Q: What surface does the binder cover? The target is a DUF3572 family protein, and the binder is a 91-residue minibinder.

Target: MRRDPGNTRNSRPQAEETAAAILGWLANEPDMLGRFLALSGVQPNQMRNAVNDPGFLAGMIDFLMGHEPTLLAFCEATDTKPETVAAASHHYSGPGLDSGDY

Starting binder: SRKSELRKLEMAILLIIIMIYFYPDYYEEAMEIFREIAEENPEYSDFFDEVDELLEEFKKEYDEAKSEEEQKEAKRKAVRKFMRIFEKVLQ

The predicted pose of the binder on its target:
């Protein structure tokens, strides 16, 4: 039986702040933003609920994390650590349960 | 919390700007979404009044643009103005 890794104290406000920073940065990067939207497949009628959709936000963050030069460019531009971006991705992607291996 | 609510509003408005830029034929739908958000958050009415004016100005500049580069600049201008408006409400 695996021991619980103790991943129970991720801050929702920090993850939301990070997600907002990523979106604001992408909004000023039109070629990169267009590429993310194309890969995500999101349609105009889906954008209404996107900010409340953890899957959309996780996909946006993972878009950055999947291309290291892009991640590093964001981190340098905003003085954000890569570990903070990774924590935000886990916040929106993970099960969020307070139980180690599970 | 108030900061969590404001971050969600920030992201929602950024997405509306993005929607208008990439899907200009859906401008009226984007504005409908914006107004629903404003109605759900009446304590921020002055903020939403300023953003409404910004979005209308952005759409006008977008429609008057004569090149893709002018459309991109209209979007960048809208984002910069929005960030200034948002910073005021965050304080």

A: A mostly helical surface, with a nonpolar stretch including target Ala20, Leu23, Leu33, Met47 and Val51, bordered by charged Glu16, Glu17, Asp31 and Arg48. The binder's first helix lies along it, flanked by the second and fourth. The structures and binding changes here all come from computation, with nothing measured.

Q: Binder Arg7, in the first helix, packs against target Glu16 and Glu17 and forms a salt bridge with Glu17. Does Arg7Tyr gain or lose affinity?

A: It gains predicted affinity and becomes the best design so far. Tyrosine gives up the salt bridge but still lies against both glutamates. Its broad ring may cover this edge well, though the contacts don't clearly explain the gain.

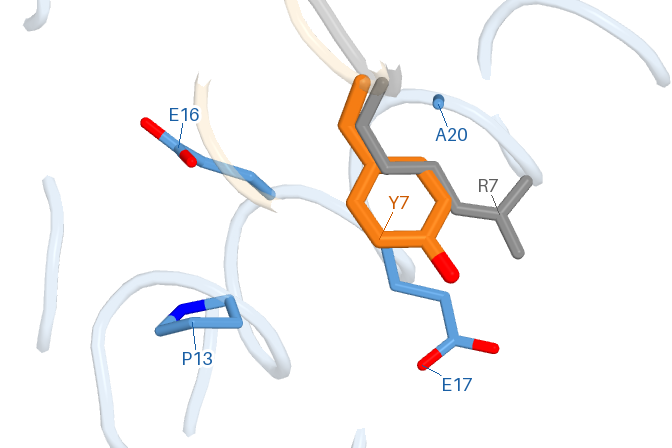
Arg7Tyr near target Glu16, Glu17 and Ala20, with the old side chain gray, the new one orange and target residues blue. Only one of the repeated predictions is pictured each time, with dashes for its possible hydrogen bonds; some don't hold up in repeat predictions, and the text doesn't count them.

Q: Binder Met11 reaches target Ala19, Ala20, Leu23, Val51 and Leu57. Is Met11Val beneficial, detrimental or neutral?

A: Strongly detrimental in the prediction, so methionine stays. Valine keeps only Val51 and Leu57, the binder shifts, and its Ser4 and Tyr7 lose their contacts with the target glutamates. A short, branched side chain probably cannot span this nonpolar patch.

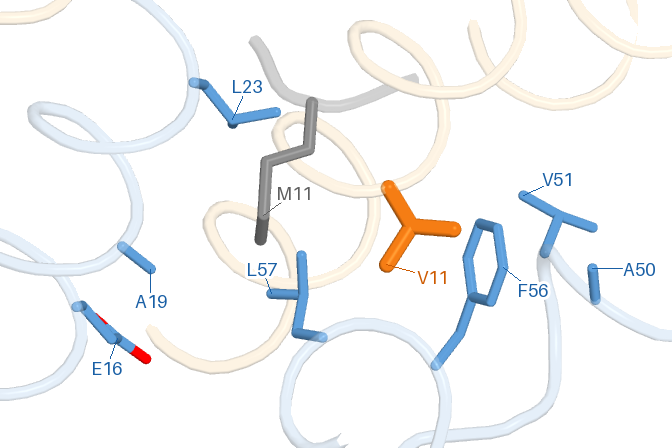
Met11Val among target Ala19, Leu23, Val51 and Leu57.

Q: Binder Lys8 only grazes target Glu16, Val51 and Asn52. Is Lys8Arg tolerated?

A: Yes, with predicted affinity about unchanged, and it is not adopted. Arginine forms a salt bridge with Glu16, but at the rim, water may compete away much of the benefit.

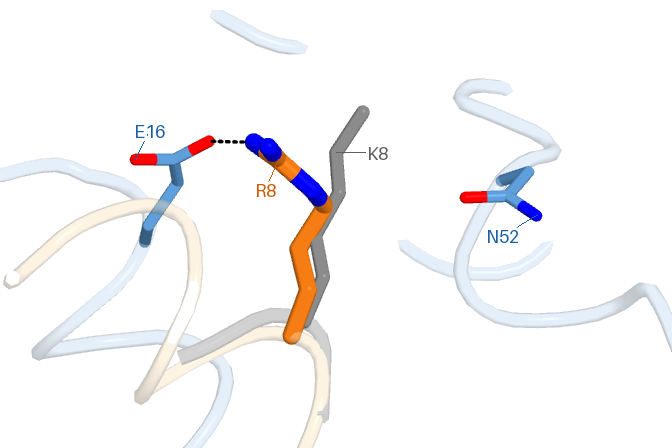
Lys8Arg beside target Glu16 and Asn52.

Q: Binder Met83, in the fourth helix, rests on target Gly24. What does Met83Gln do to affinity?

A: The model leaves it about the same, and Met83 remains. Glutamine hardly reaches Gly24, suggesting that this contact contributes little.

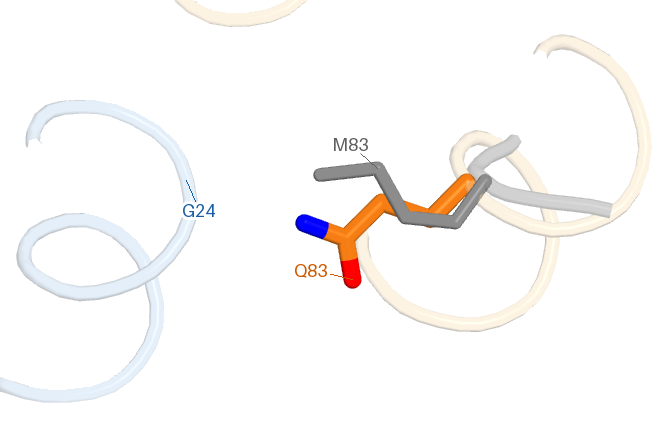
Met83Gln near target Gly24.

Q: Binder Arg76 brushes target Asn28. Summarise the binding consequence of Arg76Glu.

A: Predicted binding is essentially unaltered, so arginine stays. Glutamate makes similarly faint contact, and the reversed charge probably sits too far out to matter.

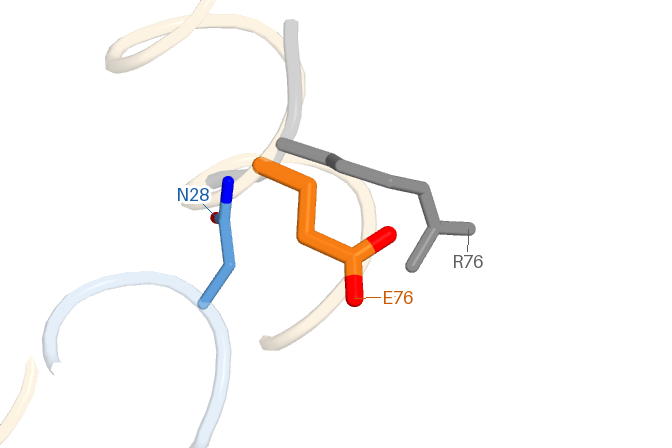
Arg76Glu near target Asn28.

Q: Binder Ile37, in the second helix, makes glancing contact with target Arg48. Does Ile37Phe gain or lose?

A: It loses a great deal of predicted affinity and is discarded. The ring reaches target Val51, but the binder moves, pulling its Ser4 and Tyr7 away from Glu16. The added bulk may not fit the original arrangement.

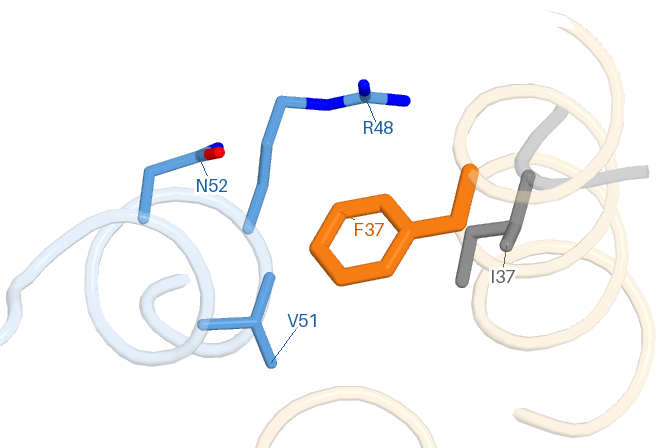
Ile37Phe near target Arg48, Val51 and Asn52.

Q: Binder Glu29, also in the second helix, just skims target Asn45. Which label fits Glu29Gln?

A: Detrimental, by a large computed margin, so Glu29 stays. Glutamine finds no stable target contact, and the binder again slips away from Glu16 at Ser4 and Tyr7. The residue's own contacts don't explain so large an effect.

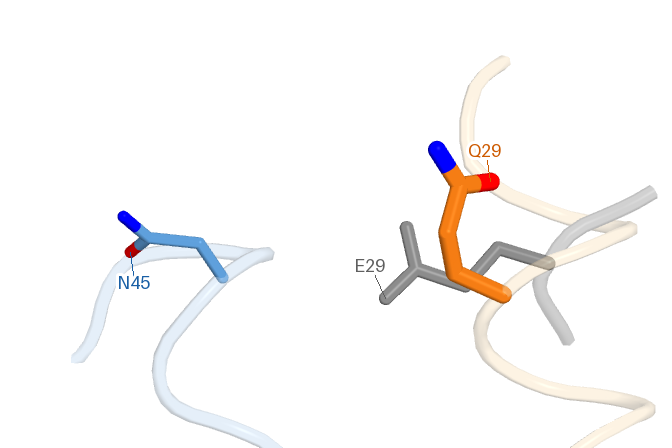
Glu29Gln near target Asn45.

Q: Binder Lys75, in the fourth helix, hydrogen-bonds to the backbone of target Ala27. Is Lys75Met tolerated?

A: Yes, and predicted affinity even improves, making this the best design so far. Methionine packs against target Ala27 and Pro30. Elsewhere, binder Leu15 picks up target Ala50 and Phe56, and binder Tyr23 hydrogen-bonds to the backbone of target Val42. An uncharged chain of similar length plausibly suits the alanine and proline surface, without the cost of partly burying a charge.

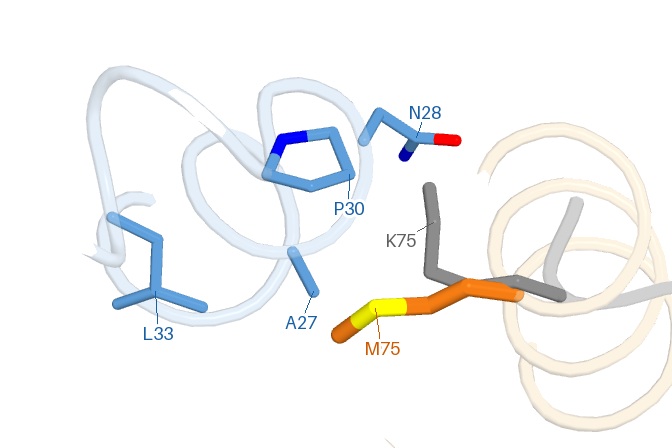
Lys75Met beside target Ala27, Asn28 and Pro30.

Q: Binder Tyr26, in a loop, lies against target Pro44. What does Tyr26Leu do?

A: It leaves predicted affinity about level and is set aside. Leucine still covers Pro44, so an aromatic ring seems unnecessary. Binder Leu15 loses some packing while binder Glu40 gains a salt bridge with target Arg48, changes that may offset each other.

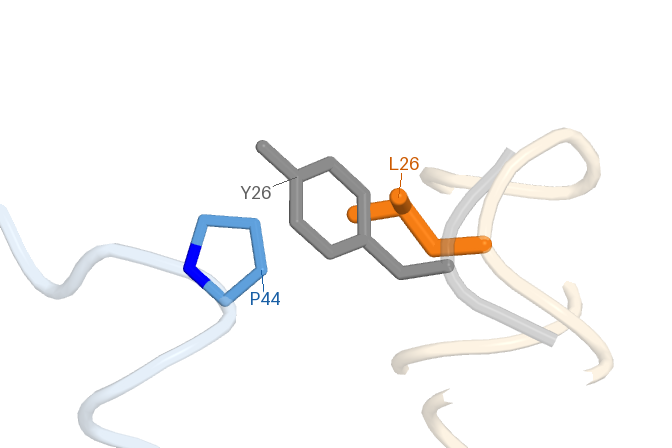
Tyr26Leu against target Pro44.

Q: And the consequence of Tyr26Phe, starting from the same contact with Pro44?

A: Unaltered binding in the model, so tyrosine stays. Phenylalanine also packs on the proline. Taken with leucine, this suggests that nonpolar cover is enough and the hydroxyl is dispensable.

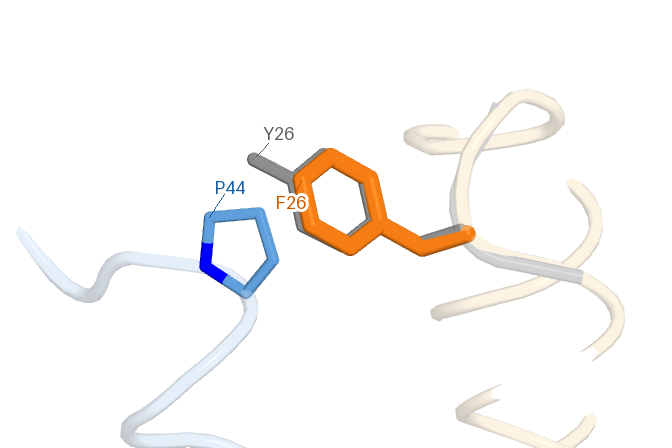
Tyr26Phe against target Pro44.

Q: Binder Lys8 now packs against target Glu16 and sits near the positive target Arg12. With Met75 present, does Lys8Arg gain or lose?

A: Neither, in the prediction, and lysine remains. The salt bridge with Glu16 forms again, but Arg12 is still close, and binder Tyr23 loses its backbone hydrogen bond. The mixed charges here may limit what arginine can add.

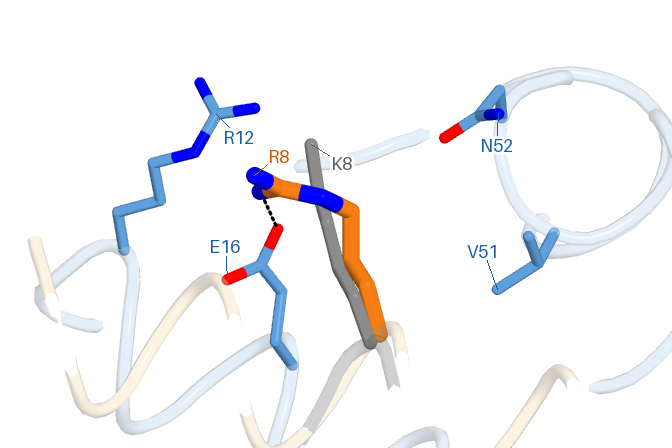
Lys8Arg near target Arg12, Glu16 and Asn52.

Q: Binder Val79 touches target Ala27. Is Val79Gln beneficial, detrimental or neutral?

A: Neutral as modelled, so it is not carried forward. Glutamine keeps that contact and hydrogen-bonds to target Asn28 and the backbone of Gly24. Those bonds may only repay the ones it gives up with water.

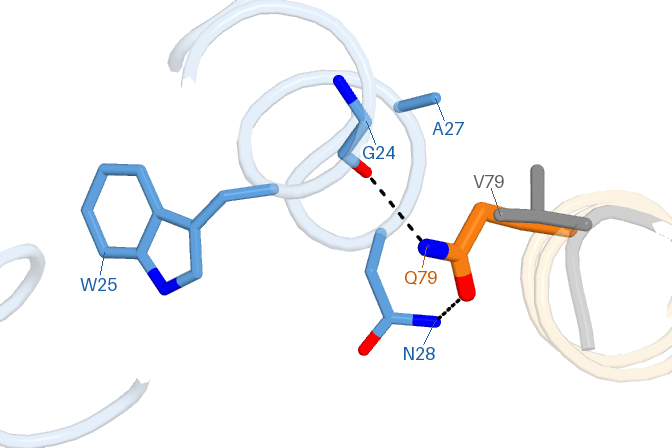
Val79Gln near target Gly24, Ala27 and Asn28.

Q: Binder Met19, in the first helix, packs against target Pro44. Is Met19Phe tolerated?

A: No, predicted affinity falls, and methionine stays. The ring touches both Pro44 and Met47, but binder Ile18 loses Met47, Leu15 loses target Ala50, and Tyr23 loses its backbone hydrogen bond. A rigid ring probably disturbs neighbours that flexible methionine accommodates.

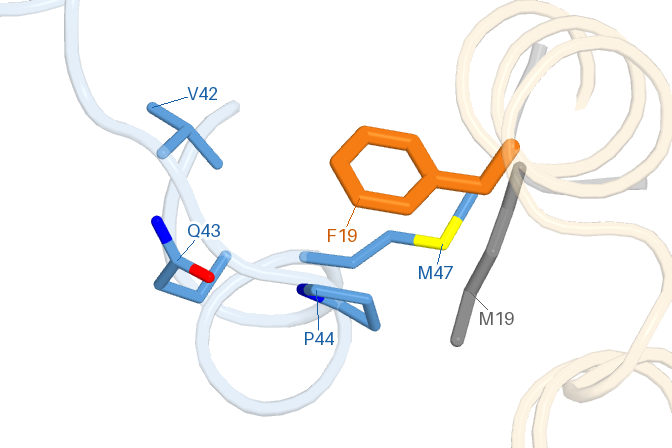
Met19Phe near target Val42, Pro44 and Met47.

Q: Binder Ile18 sits against target Leu23, Leu33 and Met47. What does Ile18Val do to affinity?

A: Computed affinity hardly moves, and isoleucine is retained. Valine loses Leu23 but keeps Leu33 and Met47. Trimming may be affordable because binder Met11, Leu14 and Leu15 also cover Leu23.

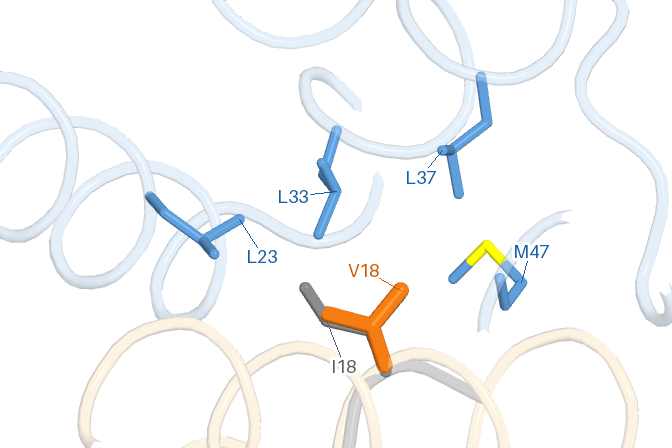
Ile18Val among target Leu23, Leu33 and Met47.

Q: Binder Tyr7 now packs against target Glu16, Glu17 and Ala20 and hydrogen-bonds to Glu17. Summarise the effect of the reversion Tyr7Arg.

A: Predicted binding is about the same, so tyrosine stays. Arginine restores the salt bridge with Glu17 but misses Ala20. Tyrosine's earlier advantage does not reappear with Met75 present, so it may depend on context, and either residue seems able to serve this acidic edge.

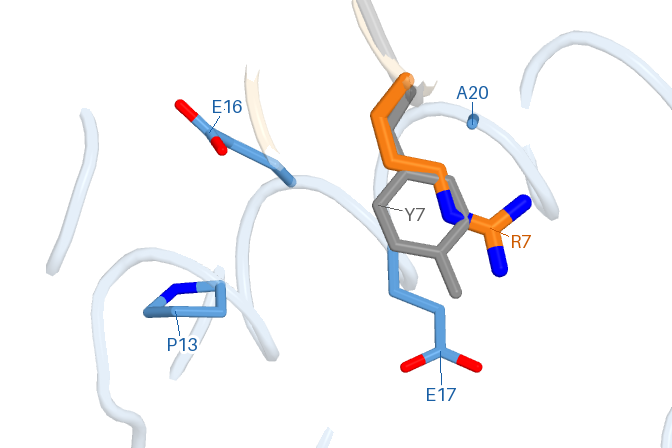
Tyr7Arg near target Glu16, Glu17 and Ala20.

Q: Binder Leu14 covers target Leu23 and Gly24. Does Leu14His gain or lose?

A: Neither, by the model, and leucine remains. Histidine covers the same residues. Glycine's lack of a side chain may leave room for a flat, more polar ring.

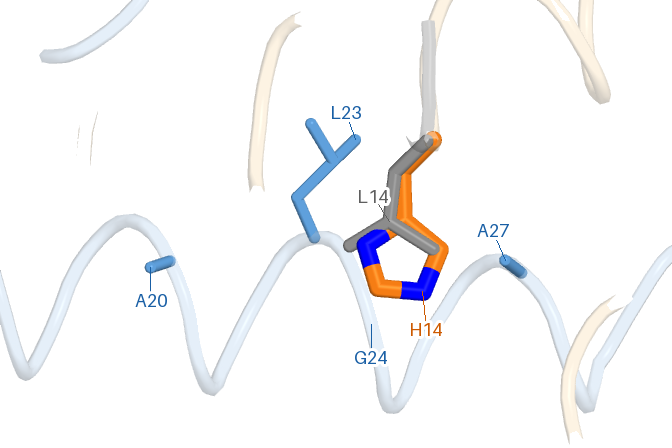
Leu14His beside target Leu23 and Gly24.

Q: Binder Tyr23 packs against target Pro44 and hydrogen-bonds to the backbone of Val42. Which label fits Tyr23Met?

A: Neutral in the prediction, so it is not adopted. Methionine cannot make that bond, but it packs against Pro44 and Met47, and this nonpolar contact may compensate.

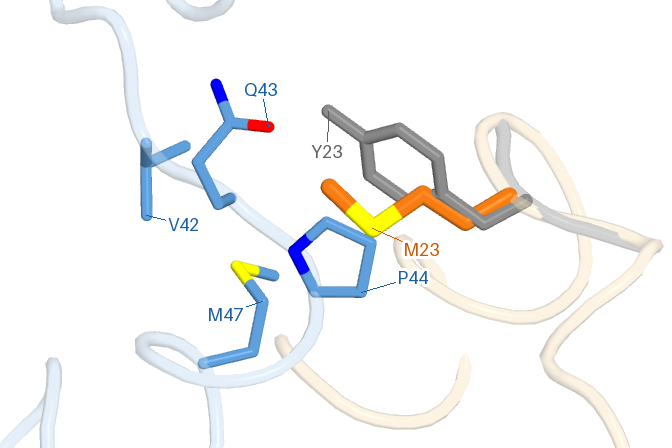
Tyr23Met near target Val42, Pro44 and Met47.

Q: Binder Ile33, in the second helix, leans on target Arg48. Is Ile33Arg tolerated?

A: Yes, with no clear change in predicted affinity, and isoleucine stays. The new arginine keeps the packing and hydrogen-bonds to target Asn49 and the backbone of Arg48. It also brings positive charges together, which may cancel the benefit.

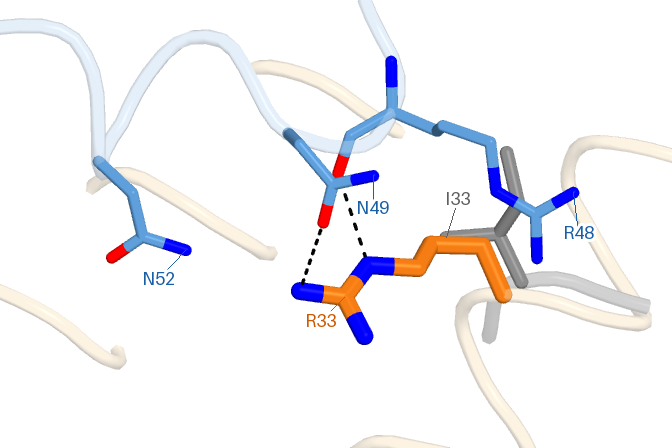
Ile33Arg beside target Arg48 and Asn49.

Q: Binder Glu36 forms a salt bridge with target Arg48. What does Glu36Ser do?

A: It leaves modelled affinity about unchanged and is not carried forward. Serine makes no lasting target contact, so the salt bridge appears to add little.

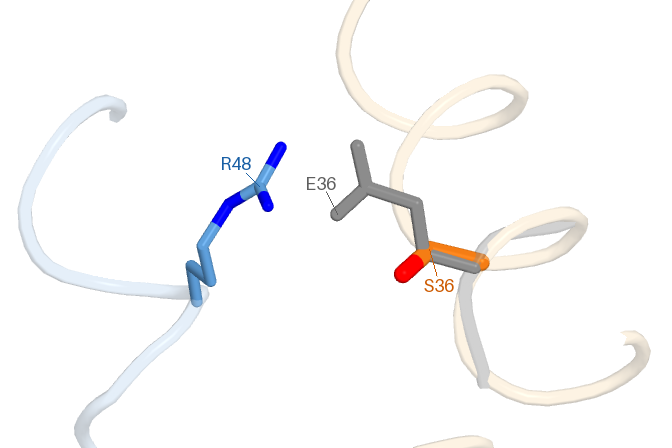
Glu36Ser near target Arg48.

Q: Which design is best overall?

A: The one carrying Arg7Tyr and Lys75Met. It is predicted to bind far better than the starting design, with a confidently modelled interface.

Final binder: SRKSELYKLEMAILLIIIMIYFYPDYYEEAMEIFREIAEENPEYSDFFDEVDELLEEFKKEYDEAKSEEEQKEAMRKAVRKFMRIFEKVLQ

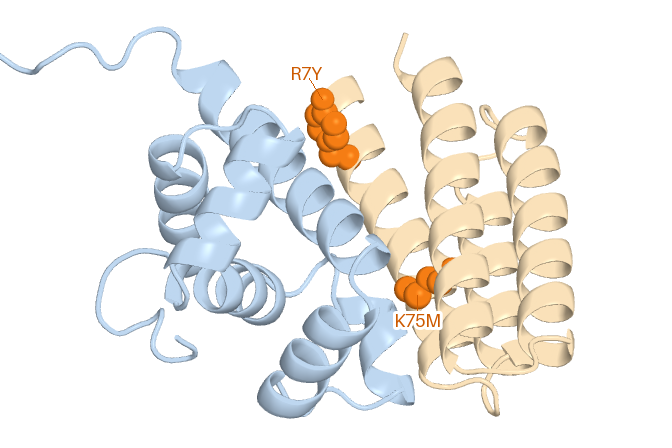
The final complex, with the target pale blue, the binder pale orange and the side chains that differ from the start as orange spheres.

Q: What does this target want from a binder?

A: The predictions favor a nonpolar face on the binder's first helix. Position 11 appears to need reach, with methionine spanning target Ala19, Ala20, Leu23, Val51 and Leu57. Position 19 prefers flexible methionine to phenylalanine beside target Pro44. Binder Leu15 and Phe22 also make broad nonpolar contacts, though neither is varied here, while position 18 accepts valine and position 14 histidine.

Around that face, the predictions favor methionine over lysine at binder position 75, against target Ala27 and Pro30. Position 7 suits tyrosine against the target glutamates, although arginine does about as well once Met75 is present. Positions 23 and 26 can cover target Pro44 with either aromatic or nonaromatic hydrophobic side chains.

Extra salt bridges and hydrogen bonds at the rim, as at binder positions 8, 33 and 79, bring no clear predicted gain. The changes to avoid are valine at 11, phenylalanine at 19 or 37, and glutamine at 29. The results at 29 and 37 warn that even a residue with little target contact can influence how the whole binder is predicted to sit.